The starting design was a nanobody directed at 6-pyruvoyl tetrahydrobiopterin synthase from Astigmata. All structures and changes in binding described here were computed, not measured.

Target: MSTIKPLIYLTRIEKFSSAHRLFNQHYNDERKNVDTFGKCTNIHGHNYTLEVTIKGPVNERTGMVMNIVDLKKIIEDNVLNLLDHKYIDKDVEYFFDNGQSPVISTSENICIFIWQQIVKHLPNTVKLHCIKLHETDKNKVKYYGESV

Starting design: QVQLVESGGGVVQPGRSLRLSCAASGSIDDNFILGWYRQAPGKQRELVASINVFVNLKNYADSVKGRFTISRDNSKNTMYLQMNSLKPEDTAVYYCYARRYSTSAGKRSKGESYWGQGTQVTVSS

Backbone model:
């Protein structure tokens, strides 16, 4: 029989500030961007709050799901250093390359990008459960790595 | 480092279908966005469809949504664009596109965008 271990969810919270705008360079009617995105077609900034939730068993020798210092470093190196104090649509290559912007910098797409950046660096003993990104106190997105 | 070769272009009547293929030579890892762009005479090159390799997230231009489908076959290192219900407005040179985005802080990747040679698609009576 397998050993039964408690499954623990661990959340690390970080903050960063970025500028962006919402603009689809492939709309052939300039008015369509304004109709679709309104004021968000202008450059503006947000103070984001990022919640990273991992899950896994408690390691019997350490008493931890994962060392939180290691999780902090993964988030800093692979997310915060790429996004914090950046203009996302010019400074972050996922969203902009040589005049091409194949990914619009919505909170949804930023959240998906953050998922990618974290999940690739986690140890195989834990799983990434959820990325929750707060764009404002009232506007939040979550991603569980799921598809329809 | 990566080379892209398109095939499947041609001349077709409105309402018909074509399937474009893009064979990649070289390694396509999870840090790629792949896509199809097109350029009609006198116009700027525009995104038609893209796919984020890691999460398999697909995006389409409004003008092709519901008619075109992007897909991949990892075993053949090949990307496809299925183009249904073609219209004269779809006439363009279609380019396969691959872009490896940087995962390193503060560094921009230069010259890591890759383009195919283009394949002509003409939709006319």
């Amino acid at each position: 029989m397998s050993t039964i271990k408690p499954l623990i969810y661990l959340t690390r919270i970080e903050k960063f500030s970025s500028a962006h705008r919402l603009f689809n360079q492939h709309y052939n009617d300039e008015r369509k961007n304004v109709d679709t995105f309104g004021k968000c077609t202008n450059i503006h900034g947000h103070n984001y709050t990022l919640e990273v939730t991992i899950k896994g068993p408690v390691n019997e020798r350490t008493g931890m799901v994962m060392n939180i210092v290691d999780l902090k470093k993964i988030i800093e190196d692979n997310v915060l250093n790429l996004l914090d104090h950046k203009y996302i649509d010019k400074d972050v290559e996922y969203f902009f390359d040589n005049g091409q912007s194949p990914v619009i910098s919505t909170s949804e797409n930023i959240c998906i990008f953050i998922w990618q950046q974290i999940v690739k660096h986690l140890p195989n003993t834990v799983k990434l459960h959820c990325i929750k990104l707060h764009e404002t106190d009232k506007n939040k997105v979550k991603y569980y790595g799921e598809s329809v | 480092q990566v080379q892209l070769v398109e095939s499947g272009g041609g001349v077709v009547q409105p309402g018909r279908s074509l399937r474009l293929s893009c064979a990649a030579s070289g390694s396509i890892d999870d840090n790629f966005i792949l896509g199809w762009y097109r350029q009609a005479p006198g116009k700027q090159r525009e995104l038609v469809a893209s796919i984020n390799v890691f999460v398999n997230l697909k995006n389409y231009a409004d003008s092709v949504k519901g008619r075109f489908t992007i897909s991949r076959d990892n075993s053949k290192n090949t990307m496809y664009l299925q183009m249904n219900s073609l219209k004269p407005e779809d006439t363009a040179v279609y380019y396969c596109y691959a872009r490896r985005y940087s995962t390193s802080a503060g560094k921009r990747s230069k010259g890591e965008s890759y383009w195919g040679q283009g394949t002509q698609v003409t939709v006319s009576s």

Residues are numbered sequentially along each chain, not by an antibody scheme. The nanobody lay across helices and loops of the target. In its CDR2, F54 and V55 rested on the target's helical stretch from I112 to K120, while N52 hydrogen-bonded to target Y94 and Q116. In CDR3, Y101 lay against target E93 and Y94 and bonded to Q116, and binder Y97, R99 and S113 converged on target D97. From the framework, L47 met target H26, and D62 formed a salt bridge with target K32.

## Step 1: positions 31, 102 and 108

For N31→D/S102→L/R108→K, the model indicated severely impaired binding. Binder N31 had hydrogen-bonded to target K120, the S102 backbone to target E93, and R108 to the backbone of target K90. The variant could not be placed reliably, so the responsible substitution was unclear. The starting design remained the current lead.

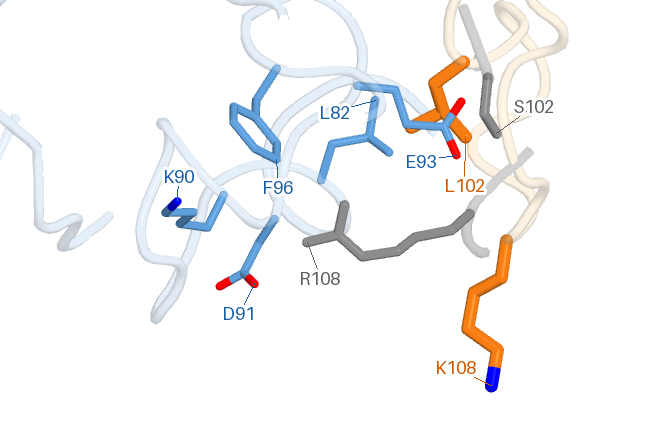
R108→K and S102→L laid onto the earlier pose, with old side chains gray, new ones orange, and target residues including K90 and E93 blue. Only one of the repeated predictions is pictured each time, with dashes for its possible hydrogen bonds; the discussion ignores those that don't recur across predictions.

## Step 2: positions 30 and 97

The D30→N/Y97→W variant kept about the same predicted affinity. Binder residue 30 merely shifted from grazing target K120 to grazing Q116. Tryptophan lacked the hydrogen bond that Y97 had made to target D97, but binder I33 and S50 settled against target P102, perhaps compensating. Neither substitution was kept.

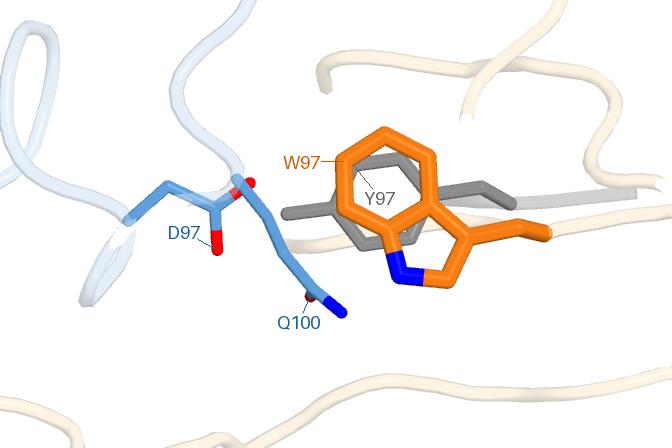
Y97→W with target D97 and Q100.

## Step 3: positions 52 and 111

N52→T/G111→F was predicted to bind more strongly than the current lead, and replaced it. In CDR2, threonine exchanged asparagine's hydrogen bonds to target Y94 and Q116 for packing against Y94. In CDR3, where glycine had made no lasting contact, phenylalanine met target F96. Binder I33 and S50 also reached target P102, while Y97 and R99 loosened from target D97. Covering nonpolar surface plausibly outweighed the lost polar bonds, though neither substitution was tested alone.

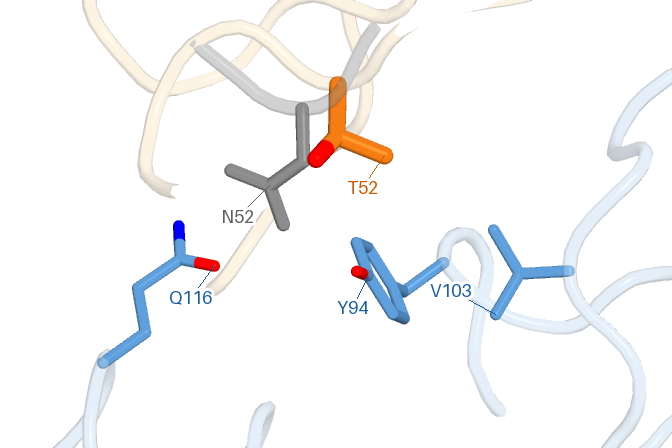
N52→T with target Y94, V103 and Q116.

## Step 4: positions 101 and 105

Modelling of Y101→L/A105→W showed a large loss of binding, and the pair was discarded. Binder Y101 had rested on target E93 and Y94 and bonded to Q116, while A105 sat against target N81 and L82. No dependable pose emerged. Leucine has neither ring nor hydroxyl, and tryptophan may have overfilled alanine's space; either could explain the loss.

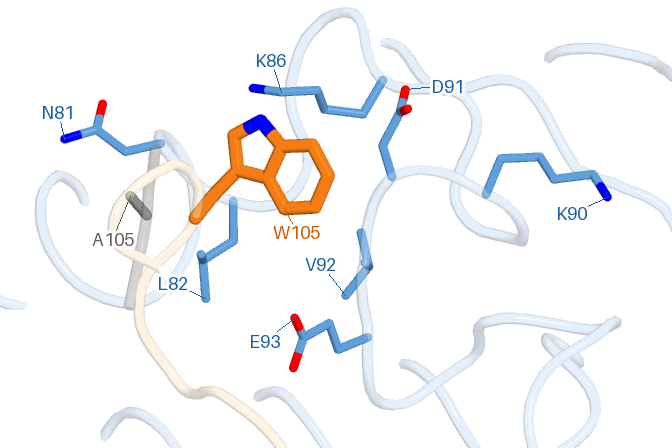
A105→W with target residues including N81 and L82.

## Step 5: positions 30 and 111

The D30→E/F111→Y variant roughly retained its computed affinity and was not adopted. Binder residue 30 went from brushing target Q116 to bonding with it through the backbone, whereas Y111 lost phenylalanine's contact with target F96. A small gain may have offset a small loss.

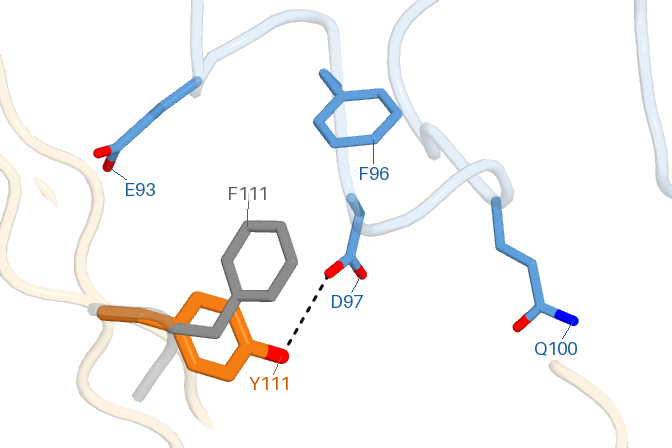
F111→Y with target E93, F96, D97 and Q100.

## Step 6: positions 97, 99 and 102

Y97→S/R99→N/S102→N was expected to bind less strongly than the current lead, which stayed. Binder Y97 had skimmed target Q100 and R99 had bonded to the backbone of target E93; their shorter replacements held no stable contact. N102 preserved its backbone bond to E93, but binder Y101 lost its bond to target Q116. Shortening the side chains probably left CDR3 less well supported.

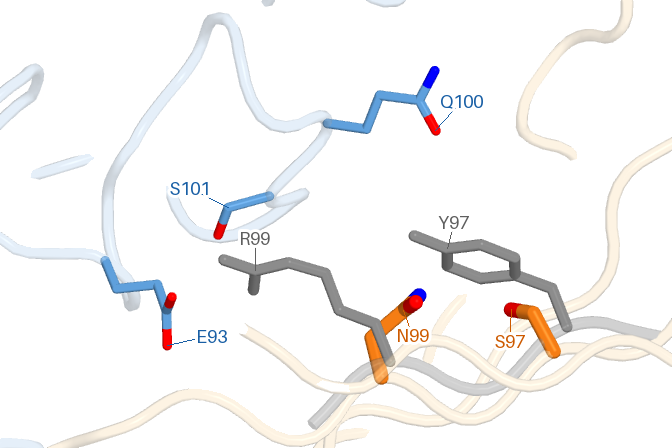
R99→N and Y97→S with target E93, Q100 and S101.

## Step 7: positions 54 and 101

The prediction for F54→T/Y101→P was sharply impaired binding, and both were dropped. Binder F54 had covered target Q116 and V119, and Y101 had bridged target E93, Y94 and Q116. The variant's placement was uncertain. Both aromatic rings were gone, and proline, which restricts the backbone, may also have distorted CDR3.

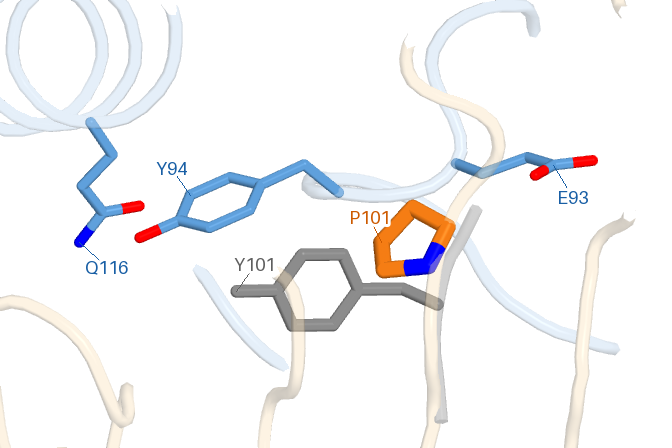
Y101→P with target E93, Y94 and Q116.

## Step 8: positions 99, 100 and 108

The R99→N/R100→H/R108→Y variant lost much of its predicted affinity and was rejected. All three binder arginines had been near acidic target E93: R99 bonded to its backbone, R100 grazed it, and R108 lay against it and F96 while bonding to the K90 backbone. No trustworthy pose resulted. Removing so much positive charge beside a glutamate was a plausible cause.

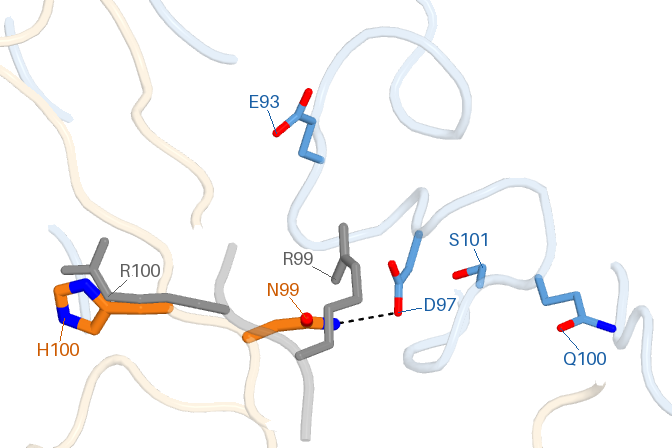
R99→N and R100→H with target E93, D97, Q100 and S101.

## Step 9: positions 50, 97 and 104

S50→R/Y97→F/S104→R bound more tightly than the current lead in the model, and succeeded it. Binder residue 50 moved its contact from target P102 to V103. F97 only skimmed target Q100 and S101, and R104, like the serine before it, hardly reached target L82. Since binder I33 and T52 also lost packing, the contacts did not explain the gain.

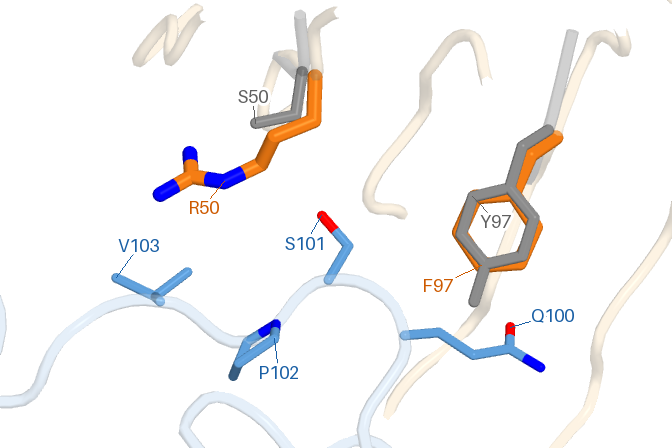
S50→R and Y97→F with target Q100, S101, P102 and V103.

## Step 10: positions 33 and 104

For I33→L/R104→Y, computed binding fell steeply, and the current lead stood. Before and after, binder residue 33 lightly touched target Y94, S101 and V103, and residue 104 lightly touched target L82. These unchanged contacts offered no explanation.

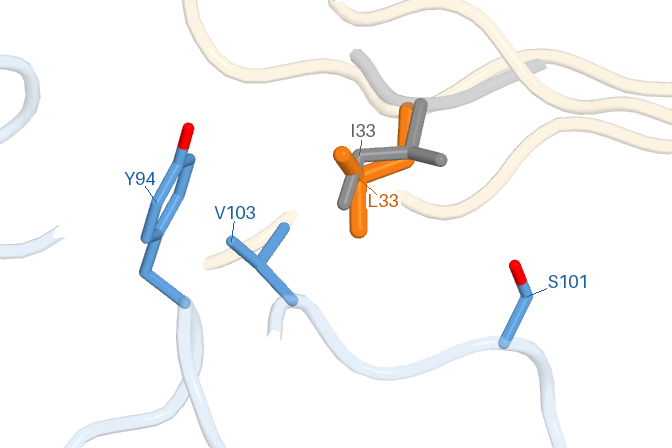
I33→L with target Y94, S101 and V103.

## Step 11: positions 54 and 103

The F54→Y/T103→I variant suffered a large drop in predicted affinity and was set aside. Binder F54 had nestled against target W115, Q116 and V119, while T103 lay on target Q117 and bonded to it through the backbone. The model found no convincing arrangement. An added hydroxyl may have suited the largely nonpolar patch poorly, or isoleucine may have disturbed the fit at Q117.

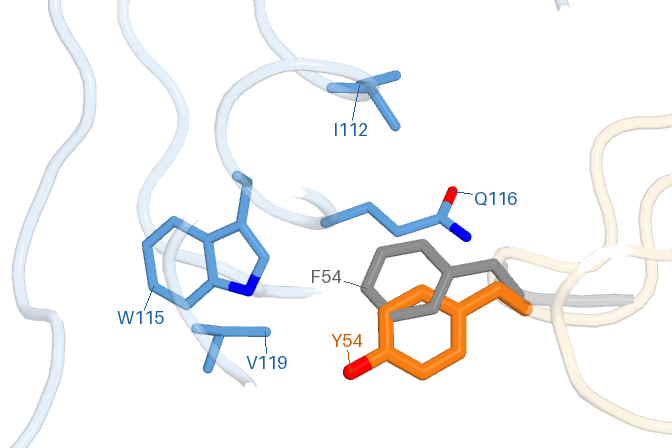
F54→Y laid onto the earlier pose, with target I112, W115, Q116 and V119.

## Step 12: positions 99 and 113

R99→F/S113→N was predicted to bind far more strongly and became the current lead. Binder F99 lay against target E93 in place of arginine's bond to that residue's backbone, while N113, like serine, only grazed target Q100. Binder I33 and T52 regained packing on target Y94, and framework Y37 bonded to target Q100. The ring may have seated the whole loop better, although its effect was not separated from that of N113.

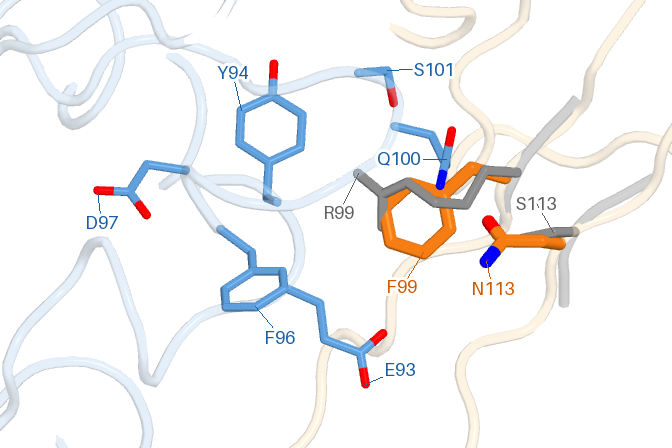
R99→F and S113→N with target residues including E93, Y94 and Q100.

## Step 13: positions 50 and 107

The model gave greatly weakened binding for R50→S/K107→R, which was not retained. Binder R50 had rested on target S101 and bonded to the P102 backbone, whereas K107 had no persistent contact. Without a reliable pose for the variant, the loss could not be assigned to either.

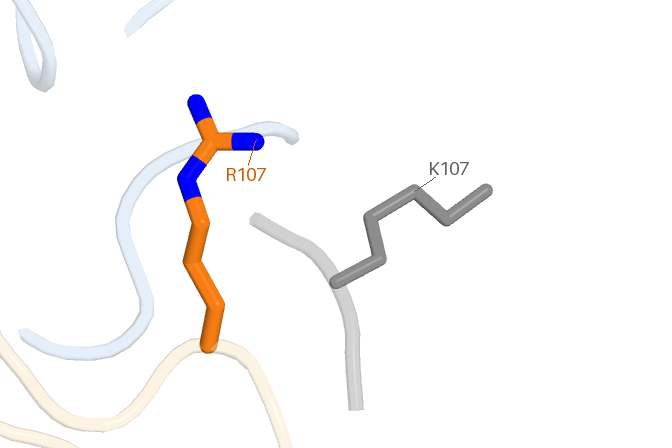
K107→R laid onto the earlier pose, with no target residue near enough to be drawn.

## Step 14: positions 54 and 97

The F54→N/F97→Y variant lost a great deal of predicted affinity, leaving the current lead in place. Binder N54 made hydrogen bonds to target Q116 and K120 but gave up phenylalanine's packing on W115 and V119. Y97 bonded to the backbone of target Q100, where F97 had lain against Q100 and S101. The nanobody shifted, and its D30 and N31 released target Q116. Because earlier leads had carried Y97, losing the ring at 54 was the likelier cause.

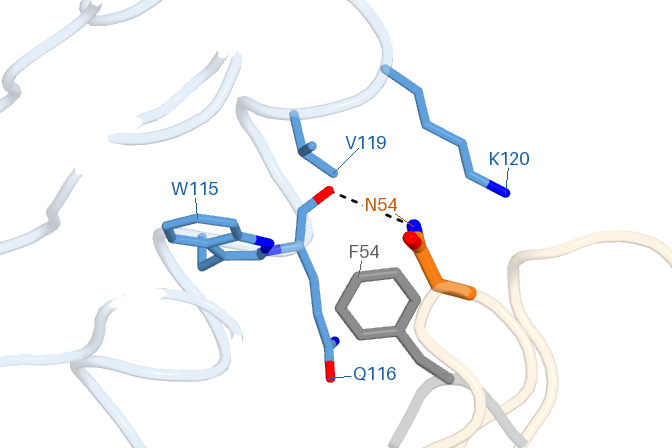
F54→N with target W115, Q116, V119 and K120.

## Step 15: positions 50 and 97

R50→S/F97→K was computed to bind more strongly and took over as the current lead. Binder S50 traded arginine's backbone-directed bond for packing on target P102, and K97 replaced phenylalanine's packing with a bond to the target Q100 backbone. Binder F99 and F111 closed on Q100 as Y37 withdrew, and I33 returned to P102. Lysine's flexible chain and terminal amine suit an exposed backbone carbonyl. R50→S had also appeared in step 13, so its effect apparently depended on the accompanying substitution.

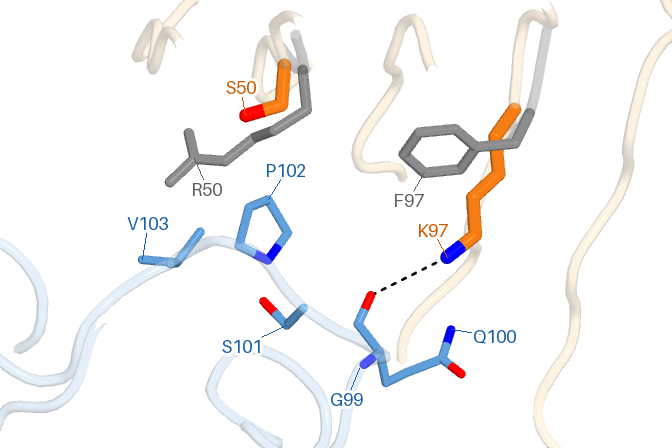
R50→S and F97→K with target G99 to V103.

## Step 16: positions 33 and 54

For I33→T/F54→V, modelled binding was heavily impaired, and neither was carried forward. Binder I33 had covered target Y94 and P102, and F54 had covered target W115, Q116 and V119. No credible pose was obtained. Both replacements were smaller and probably left nonpolar surface uncovered.

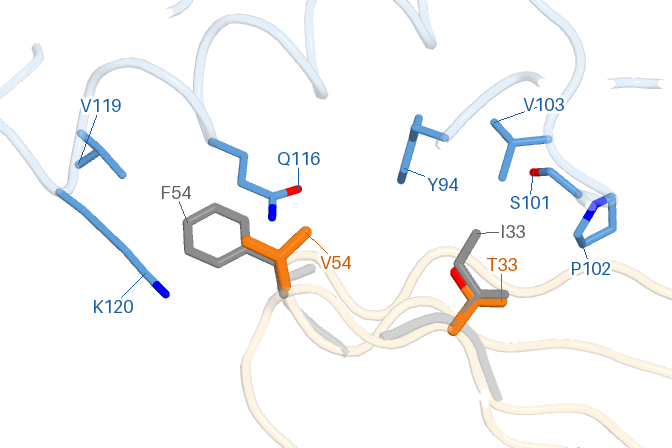
F54→V and I33→T laid onto the earlier pose, with target residues including Y94, P102, Q116 and V119.

## Step 17: positions 99 and 101

The F99→I/Y101→H variant lost much of its computed affinity and was discarded. The nanobody slid: its residue 99 left target E93 and Q100 for D97, and residue 101 left target E93, Y94 and Q116 to bond with Q117. The binder's K97 and S102 also lost their hydrogen bonds. The larger rings had presumably held CDR3 in register.

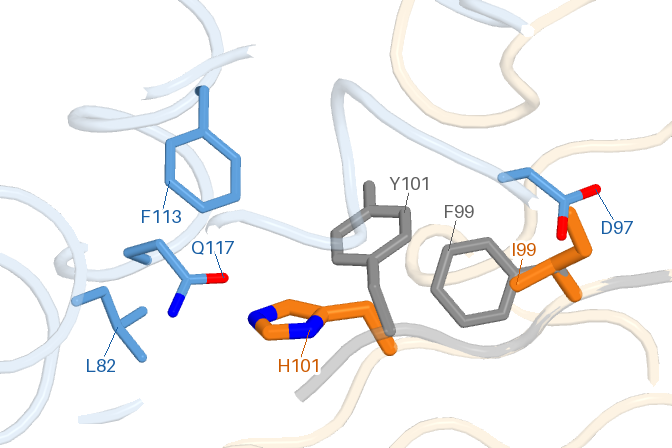
Y101→H and F99→I, with the old binder laid onto the new pose beside target L82, D97, F113 and Q117.

## What this target wanted from a binder

The best design came from step 15. It differed from the start by N52→T/Y97→K/R99→F/S104→R/G111→F/S113→N and was predicted to bind far more strongly, with a confidently modelled interface.

Final design: QVQLVESGGGVVQPGRSLRLSCAASGSIDDNFILGWYRQAPGKQRELVASITVFVNLKNYADSVKGRFTISRDNSKNTMYLQMNSLKPEDTAVYYCKAFRYSTRAGKRSKFENYWGQGTQVTVSS

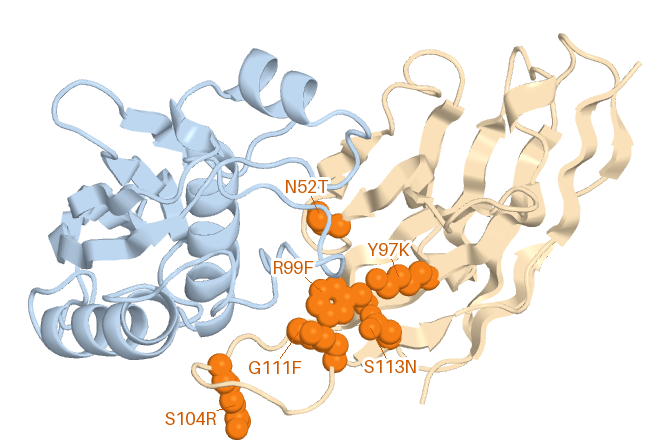
The whole final complex, with the target pale blue, the binder pale orange, and side chains that differ from the start as orange spheres.

The predictions favored aromatic side chains at the center of the interface: binder F54 against target W115, Q116 and V119; Y101 across target E93, Y94 and Q116; and F99 and F111 around target E93, F96 and Q100. Beside these, compact binder residues I33, S50 and T52 covered target Y94 and P102.

Polar groups completed the fit. Binder K97 and N113 bonded to target Q100, N31 to Q116, and the backbones of S102 and T103 to E93 and Q117. Salt bridges joined binder R108, D30 and D62 to target E93, K120 and K32, respectively. The starting hydrogen bonds to target D97 appeared dispensable.

The predictions argued most consistently against replacing binder F54 or Y101, and also against altering I33 or R108. Every variant that did so was expected to bind far more weakly, although each carried other substitutions too. On balance, they favored keeping these residues and adding packing around the target loop from E93 to P102, without trading that packing for shorter side chains.